# Swaps in a minibinder against a Comamonadaceae translational machinery protein

The binder covers a surface made of strands, neighboring helices and loops, and the C-terminal tail of its target, a translational machinery protein from Comamonadaceae.

Target sequence: MAFIHAVIWLDHHHAHVIEFDPEHTQEHHLQAHGHNTRQHRSEVRSEHEFFAQVCDAVADMASILVTGAHKVQADFRHYIEKHRPSLAPKISGWETVDHPTAAQLVARARHRQHQAANGLLTRS

Starting 80-residue binder: SREELRREFRRLLEKFRKSEKFVRMLEELVRKIKSEEELRFFVAALEIMAKYGRKGNLPLEVKVDGEYWTLGVKPEFIAQ

Modelled complex:
Amino acid sequence: MAFIHAVIWLDHHHAHVIEFDPEHTQEHHLQAHGHNTRQHRSEVRSEHEFFAQVCDAVADMASILVTGAHKVQADFRHYIEKHRPSLAPKISGWETVDHPTAAQLVARARHRQHQAANGLLTRS
Amino acid sequence: SREELRREFRRLLEKFRKSEKFVRMLEELVRKIKSEEELRFFVAALEIMAKYGRKGNLPLEVKVDGEYWTLGVKPEFIAQ
Repeated sequence: MAFIHAVIWLDHHHAHVIEFDPEHTQEHHLQAHGHNTRQHRSEVRSEHEFFAQVCDAVADMASILVTGAHKVQADFRHYIEKHRPSLAPKISGWETVDHPTAAQLVARARHRQHQAANGLLTRS
Repeated sequence: SREELRREFRRLLEKFRKSEKFVRMLEELVRKIKSEEELRFFVAALEIMAKYGRKGNLPLEVKVDGEYWTLGVKPEFIAQ
């Protein structure tokens, strides 16, 4: 089954990516790993490799809700705008949530679909 | 170019003509867009909505004069 909607929760080390349609969901978990065992001075590159992984996981989606803490969202938004501009128009919004369950993420994403169906939703 | 993007916007509006309210809103937002980059993302979002939105509402964020907005429209208002 091909999904076109996704919701992501992320921090700087983990991402939960949930693809969904009106009746079904499929969950993926991504982790940031890329330690240089002798050197740790390339944290920005490791973070960008993790963000690339997240972007690749949702590259085929049409509407992507991104959630997570404010700072990681700002960092990820910047990464997308600079390095993945073709993904930028697919973002449905950015919301701050703290450690939600998969069911909570999907419920929030479905709620936003309902709210937005009446036209303009809100400023983010 | 900006002119090409505005021409594409006008063409895409026909896909949403079943909702006069939505079309009017899009026209108001486009008038506020000053950047070719913002207009490109706005048009790209509308293309995605026109292509996939009949399968279910696809909320998409756009940037208009530095401010973020979420767009969406009922699937029944999207022309074939």

At the start, the binder's third helix rests against target A62 and A88 to K90. Its first strand runs past target S63 and I91, and its second lies along the tail. All structures and binding effects here come from computation, not experiment.

Each mutant is made from, and compared with, the incumbent, the best design so far. Residues belong to the binder unless marked as the target's.

1. E61->H and T70->V alter both strands. E61 forms a salt bridge with target R77 and hydrogen bonds with target I91 and W94, while T70 bonds to target S92, R112 and L121. Predicted affinity falls sharply. The model cannot place the mutant reliably. Lost polar bonds may be responsible, but neither swap can be singled out.

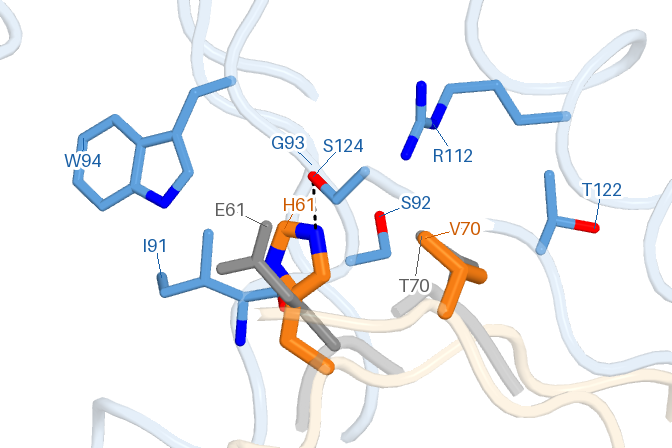
E61->H and T70->V near target I91, W94 and R112, with old side chains gray, new ones orange and target residues blue. In every panel, a dashed line is a polar contact in that particular model; the text goes by what most predictions agree on, which may be fewer bonds.

2. L29->V changes a second-helix residue that grazes target L120, and E61->D shortens the partner of target R77. This mutant is far less likely to bind, by the model. D61 keeps the backbone bond to target I91 and gains a bond to target S124, but loses target R77 and W94. Aspartate may be too short, though L29->V could contribute.

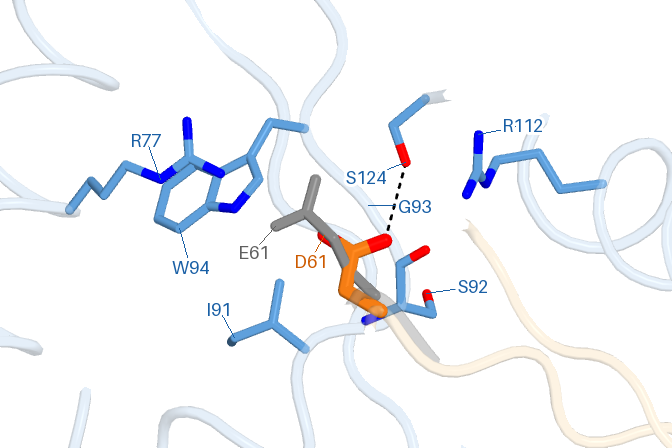
E61->D with target R77, I91, W94 and S124.

3. P59->A replaces a first-strand proline that touches target Q113 and A116 and bonds through its backbone to target S63. Predicted affinity rises, and the swap is kept. A59 retains target S63 and Q113, while L29 and L71 settle against target L120. A small residue without a ring may let the strand seat better.

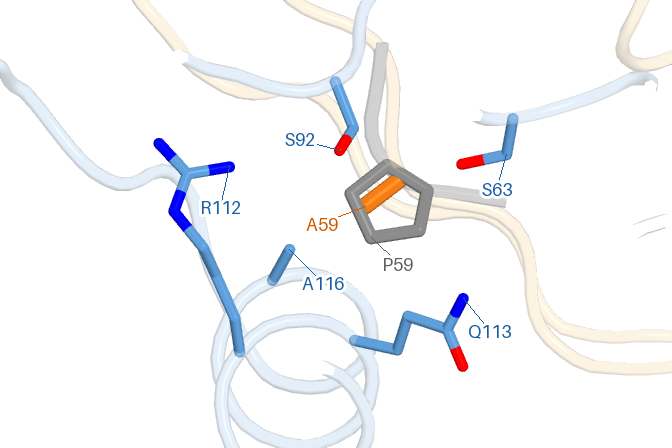
P59->A beside target S63, Q113 and A116.

4. W69->M and G72->M alter the second strand, where W69 lies against target L120 and T122, and G72 skims target A116 and A117. Predicted affinity is much lower. No dependable complex emerges, perhaps because a broad ring is lost or the added side chain crowds the target.

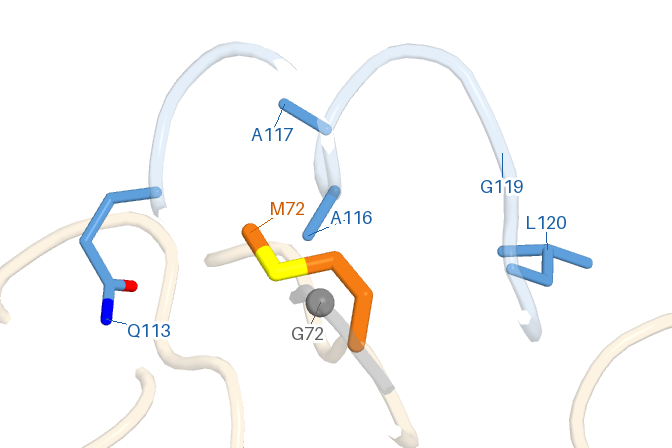
G72->M near target A116, A117 and L120.

5. A44->F enlarges a third-helix residue resting on target P89. By the model, binding becomes far less likely. The mutant's placement is uncertain, but the likely problem is a large ring where only a small group fits.

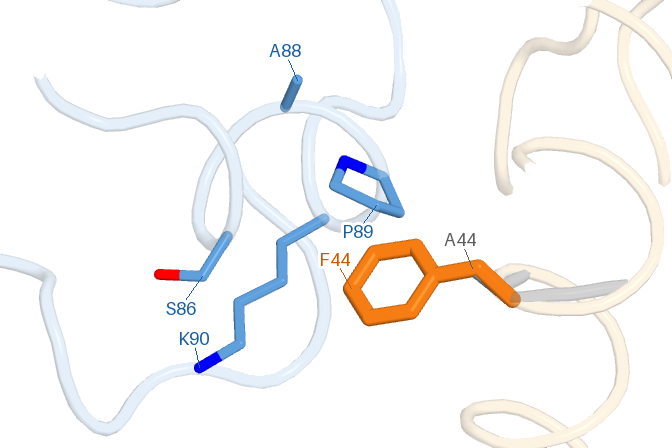
A44->F overlaid on the earlier design's pose, near target A88, P89 and K90.

6. L60->H comes with Y68->H. L60 contacts target S63 and K90, and Y68 bonds to target R77 and R123. Predicted affinity falls steeply. H60 keeps its neighbors and adds a bond to the backbone of target P89, whereas H68 holds only target S124. Losing the tyrosine's contact with target R77 may matter, as may the loss of A59's bond to target S63.

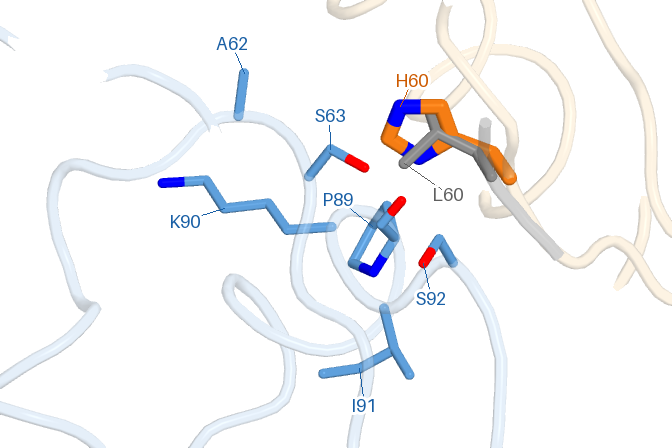
L60->H among target S63, P89 and K90.

7. A45->V and E47->K lie in the third helix, where A45 only brushes target P89 and E47 has no lasting contact. The mutant is more likely to bind, by the model, and becomes the incumbent. V45 now rests against target P89, K47 stays unengaged, and A59 gains a backbone bond to target S92. Better nonpolar packing is plausible, although the charge reversal may also help.

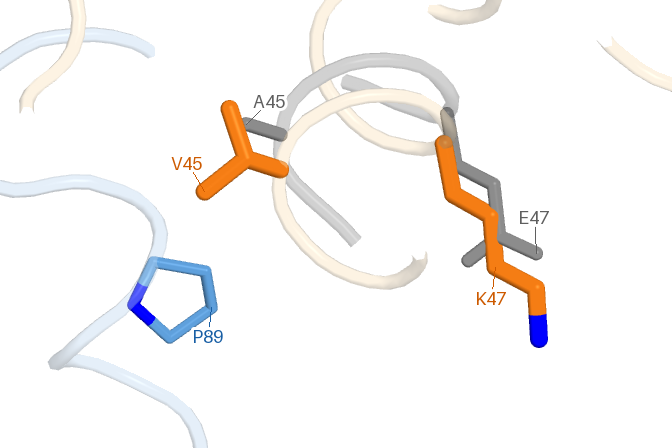
A45->V and E47->K with target P89.

8. M25->F changes a second-helix residue grazing target G119, and A59->L enlarges one whose backbone bonds to target S63 and S92. Predicted affinity is lower. L59 reaches target R112, Q113 and A116 but loses target S92, and T70 loses its bond to target R112. Bulk at 59 may displace useful hydrogen bonds, though M25->F clouds the comparison.

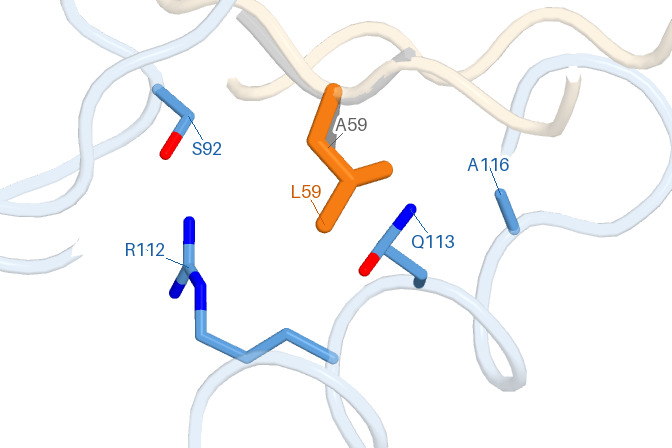
A59->L with target S92, R112, Q113 and A116.

9. L58->Y is paired with E61->D. L58 lightly touches target I4, H5, A62 and S63, while E61 holds target R77 and I91. The model rates binding far less likely and finds no convincing arrangement. Both aspartate mutants fare badly, which casts suspicion on D61 without isolating it.

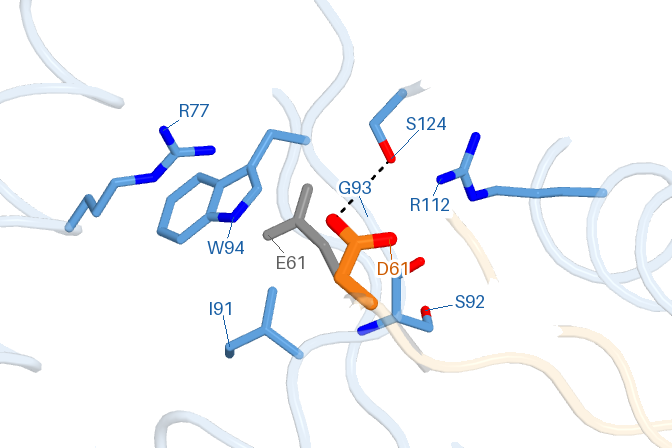
E61->D near target R77, I91 and W94.

10. M25->G and G72->S change residues that just reach target G119 and A116, respectively. There is a large fall in predicted affinity. The complex is poorly defined, and such faint contacts do not explain why. Glycine may destabilize the helix, or serine may crowd the strand.

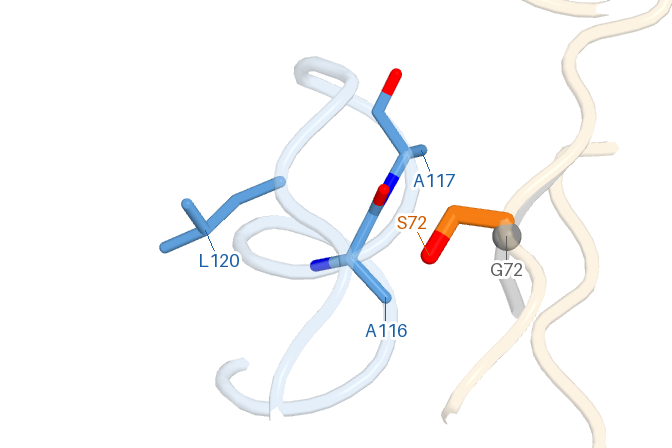
G72->S overlaid on the earlier design's pose, beside target A116, A117 and L120.

11. E67->W and W69->V move the second strand's tryptophan. E67 has no stable target partner, and W69 leans on target T122. Predicted affinity is far lower, with no trustworthy placement. Together with mutant 4, this suggests that the ring at 69 matters, though it is not changed alone in either.

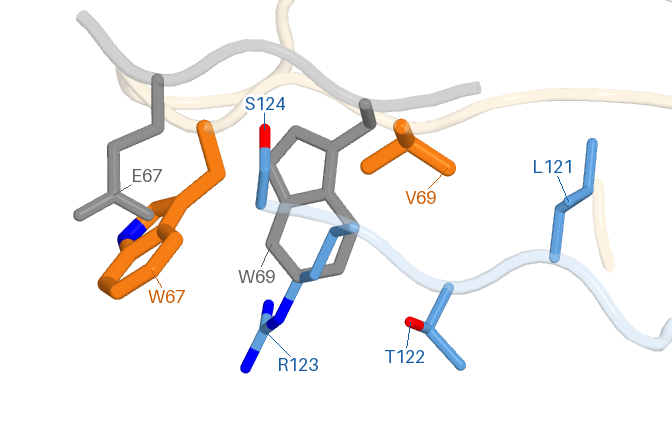
E67->W and W69->V along target L121 to S124.

12. N57->H alters a loop residue whose backbone bonds to target H5, and L60->E replaces the leucine against target S63 and K90. Binding is much less likely, by the model. H57 moves to target H114 and A117, while E60 makes only glancing contacts. Partly burying a charge at 60 may be costly, but the loop swap could share the blame.

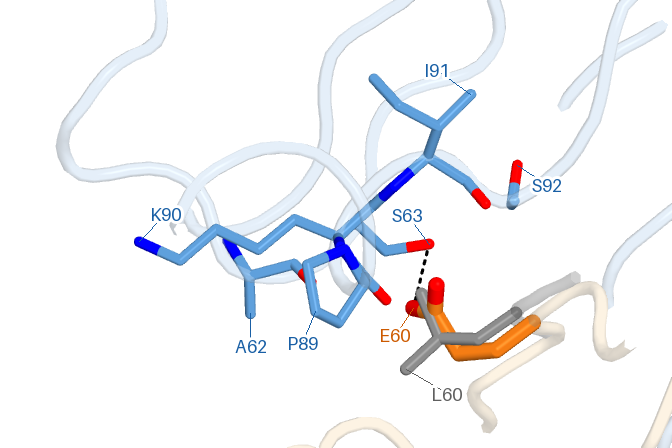
L60->E among target A62, S63, P89 and K90.

13. L60->Q alone replaces the same leucine beside target S63 and K90. Predicted affinity is essentially unchanged, so the incumbent stays. Q60 hydrogen-bonds to target S63 and the backbones of target A62 and P89, while A59 loses its bond to target S63. The new bonds may only repay that loss and the cost of shedding water.

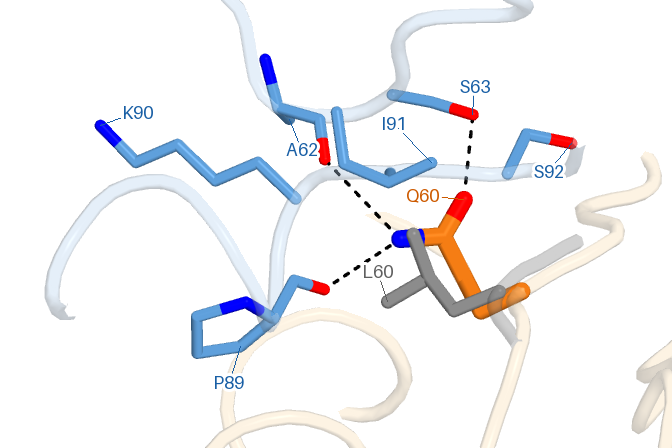
L60->Q with target A62, S63 and P89.

14. N57->P changes the loop residue that bonds through its backbone to target H5. Predicted affinity falls a long way. The model settles on no clear complex. Proline lacks a backbone amide hydrogen and restricts backbone shape, and either could upset this loop.

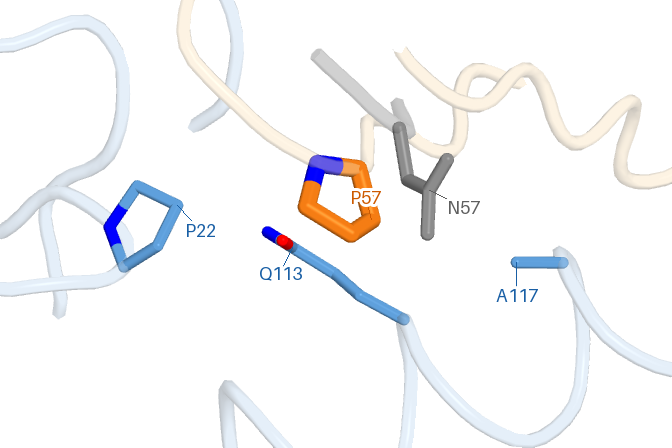
N57->P near target P22, Q113 and A117.

15. E61->W replaces the glutamate that pairs with target R77 and bonds to the backbone of target I91. The mutant is far less likely to bind, by the model. W61 spreads over target S92, G93, W94 and S124 but makes neither original bond, and T70 loses target R112. Added packing apparently cannot replace these polar interactions.

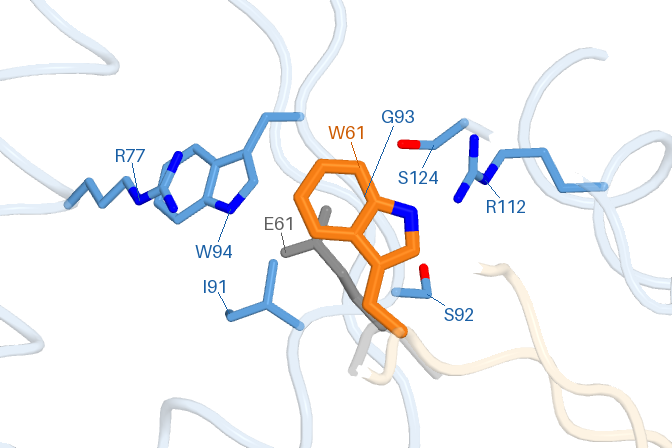
W61 replacing E61 among target R77, I91, W94 and S124.

16. F41->N replaces a third-helix ring lying on target A88 and P89, and G56->H adds a side chain to a loop residue grazing target I4. Predicted affinity is higher, and both swaps carry forward. H56 nestles against target I4 while N41 barely reaches the target. Y68 gains a bond to target E81, and T70 one to target S124. These gains may outweigh the lost ring, though neither swap is isolated.

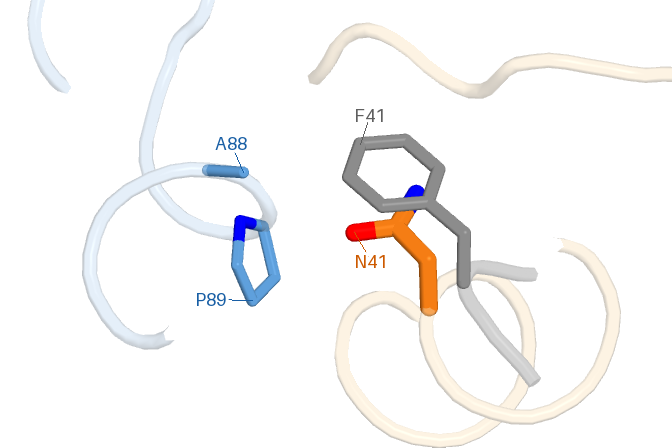
F41->N beside target A88 and P89.

17. M25->W enlarges a residue now lying against target L120 and L121. Predicted affinity holds about level, and the incumbent remains. W25 only skims target T122, and K21, L29 and W69 lose tail contacts. New contacts from H56 to target H5 and from T70 to target L121 may compensate.

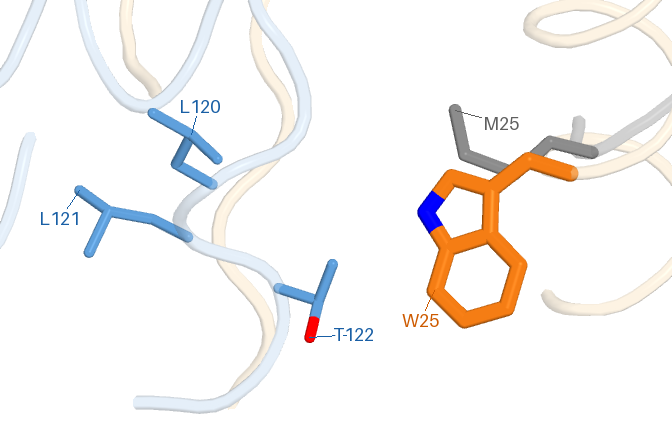
M25->W with target L120, L121 and T122.

18. F77->D replaces a loop ring that rests on target L120. By the model, the mutant is about as likely to bind, and it is not adopted. D77 scarcely meets that leucine, but F22 now does, possibly standing in for the lost ring.

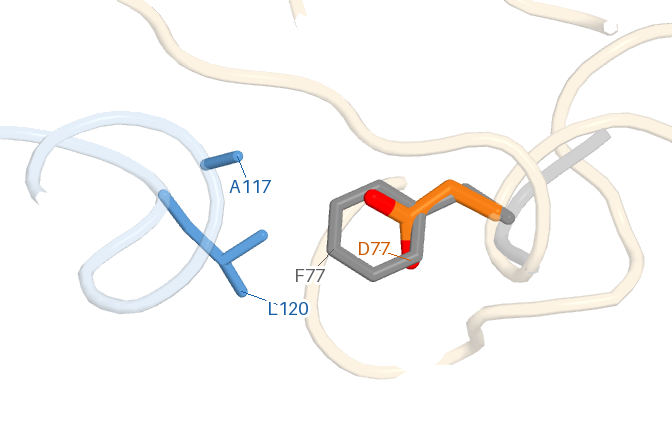
F77->D near target A117 and L120.

The best design carries P59->A, A45->V, E47->K, F41->N and G56->H, and its predicted affinity is far higher than that of the starting binder.

Final sequence: SREELRREFRRLLEKFRKSEKFVRMLEELVRKIKSEEELRNFVAVLKIMAKYGRKHNLALEVKVDGEYWTLGVKPEFIAQ

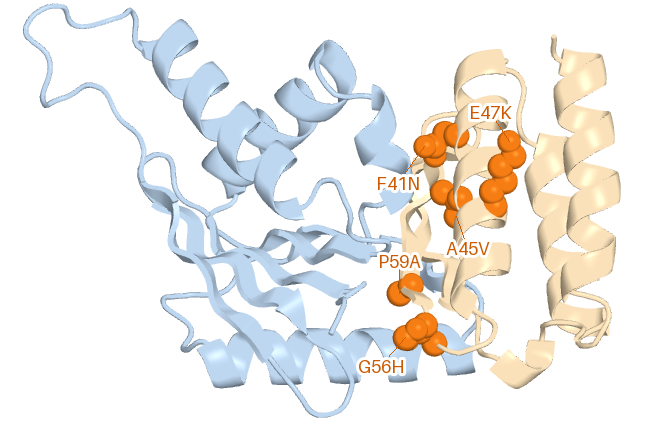
The final complex, with the target pale blue, the binder pale orange and side chains that differ from the start as orange spheres.

The predictions favor a binder whose two strands make well-placed polar contacts. The clearest preference is glutamate at 61, long enough to reach target R77. Y68, bonding to target R77 and E81, T70, bonding to target R112, and W69 and G72 along the tail also look worth keeping, although that evidence comes from paired swaps.

Around the strands, the predictions favor modest side chains: alanine at 59, and alanine at 44 with valine at 45 against target P89. Histidine at 56 covers target I4, though like V45 it arrives with a partner swap. Position 60 accepts leucine or glutamine, and the nonpolar contacts around target L120 tolerate tryptophan at 25 or aspartate at 77.

The model argues against a large ring at 44, proline at 57, and trading the salt bridge at 61 for packing. More tentatively, it disfavors bulk at 59, glutamate or histidine at 60, and adding a side chain at 72.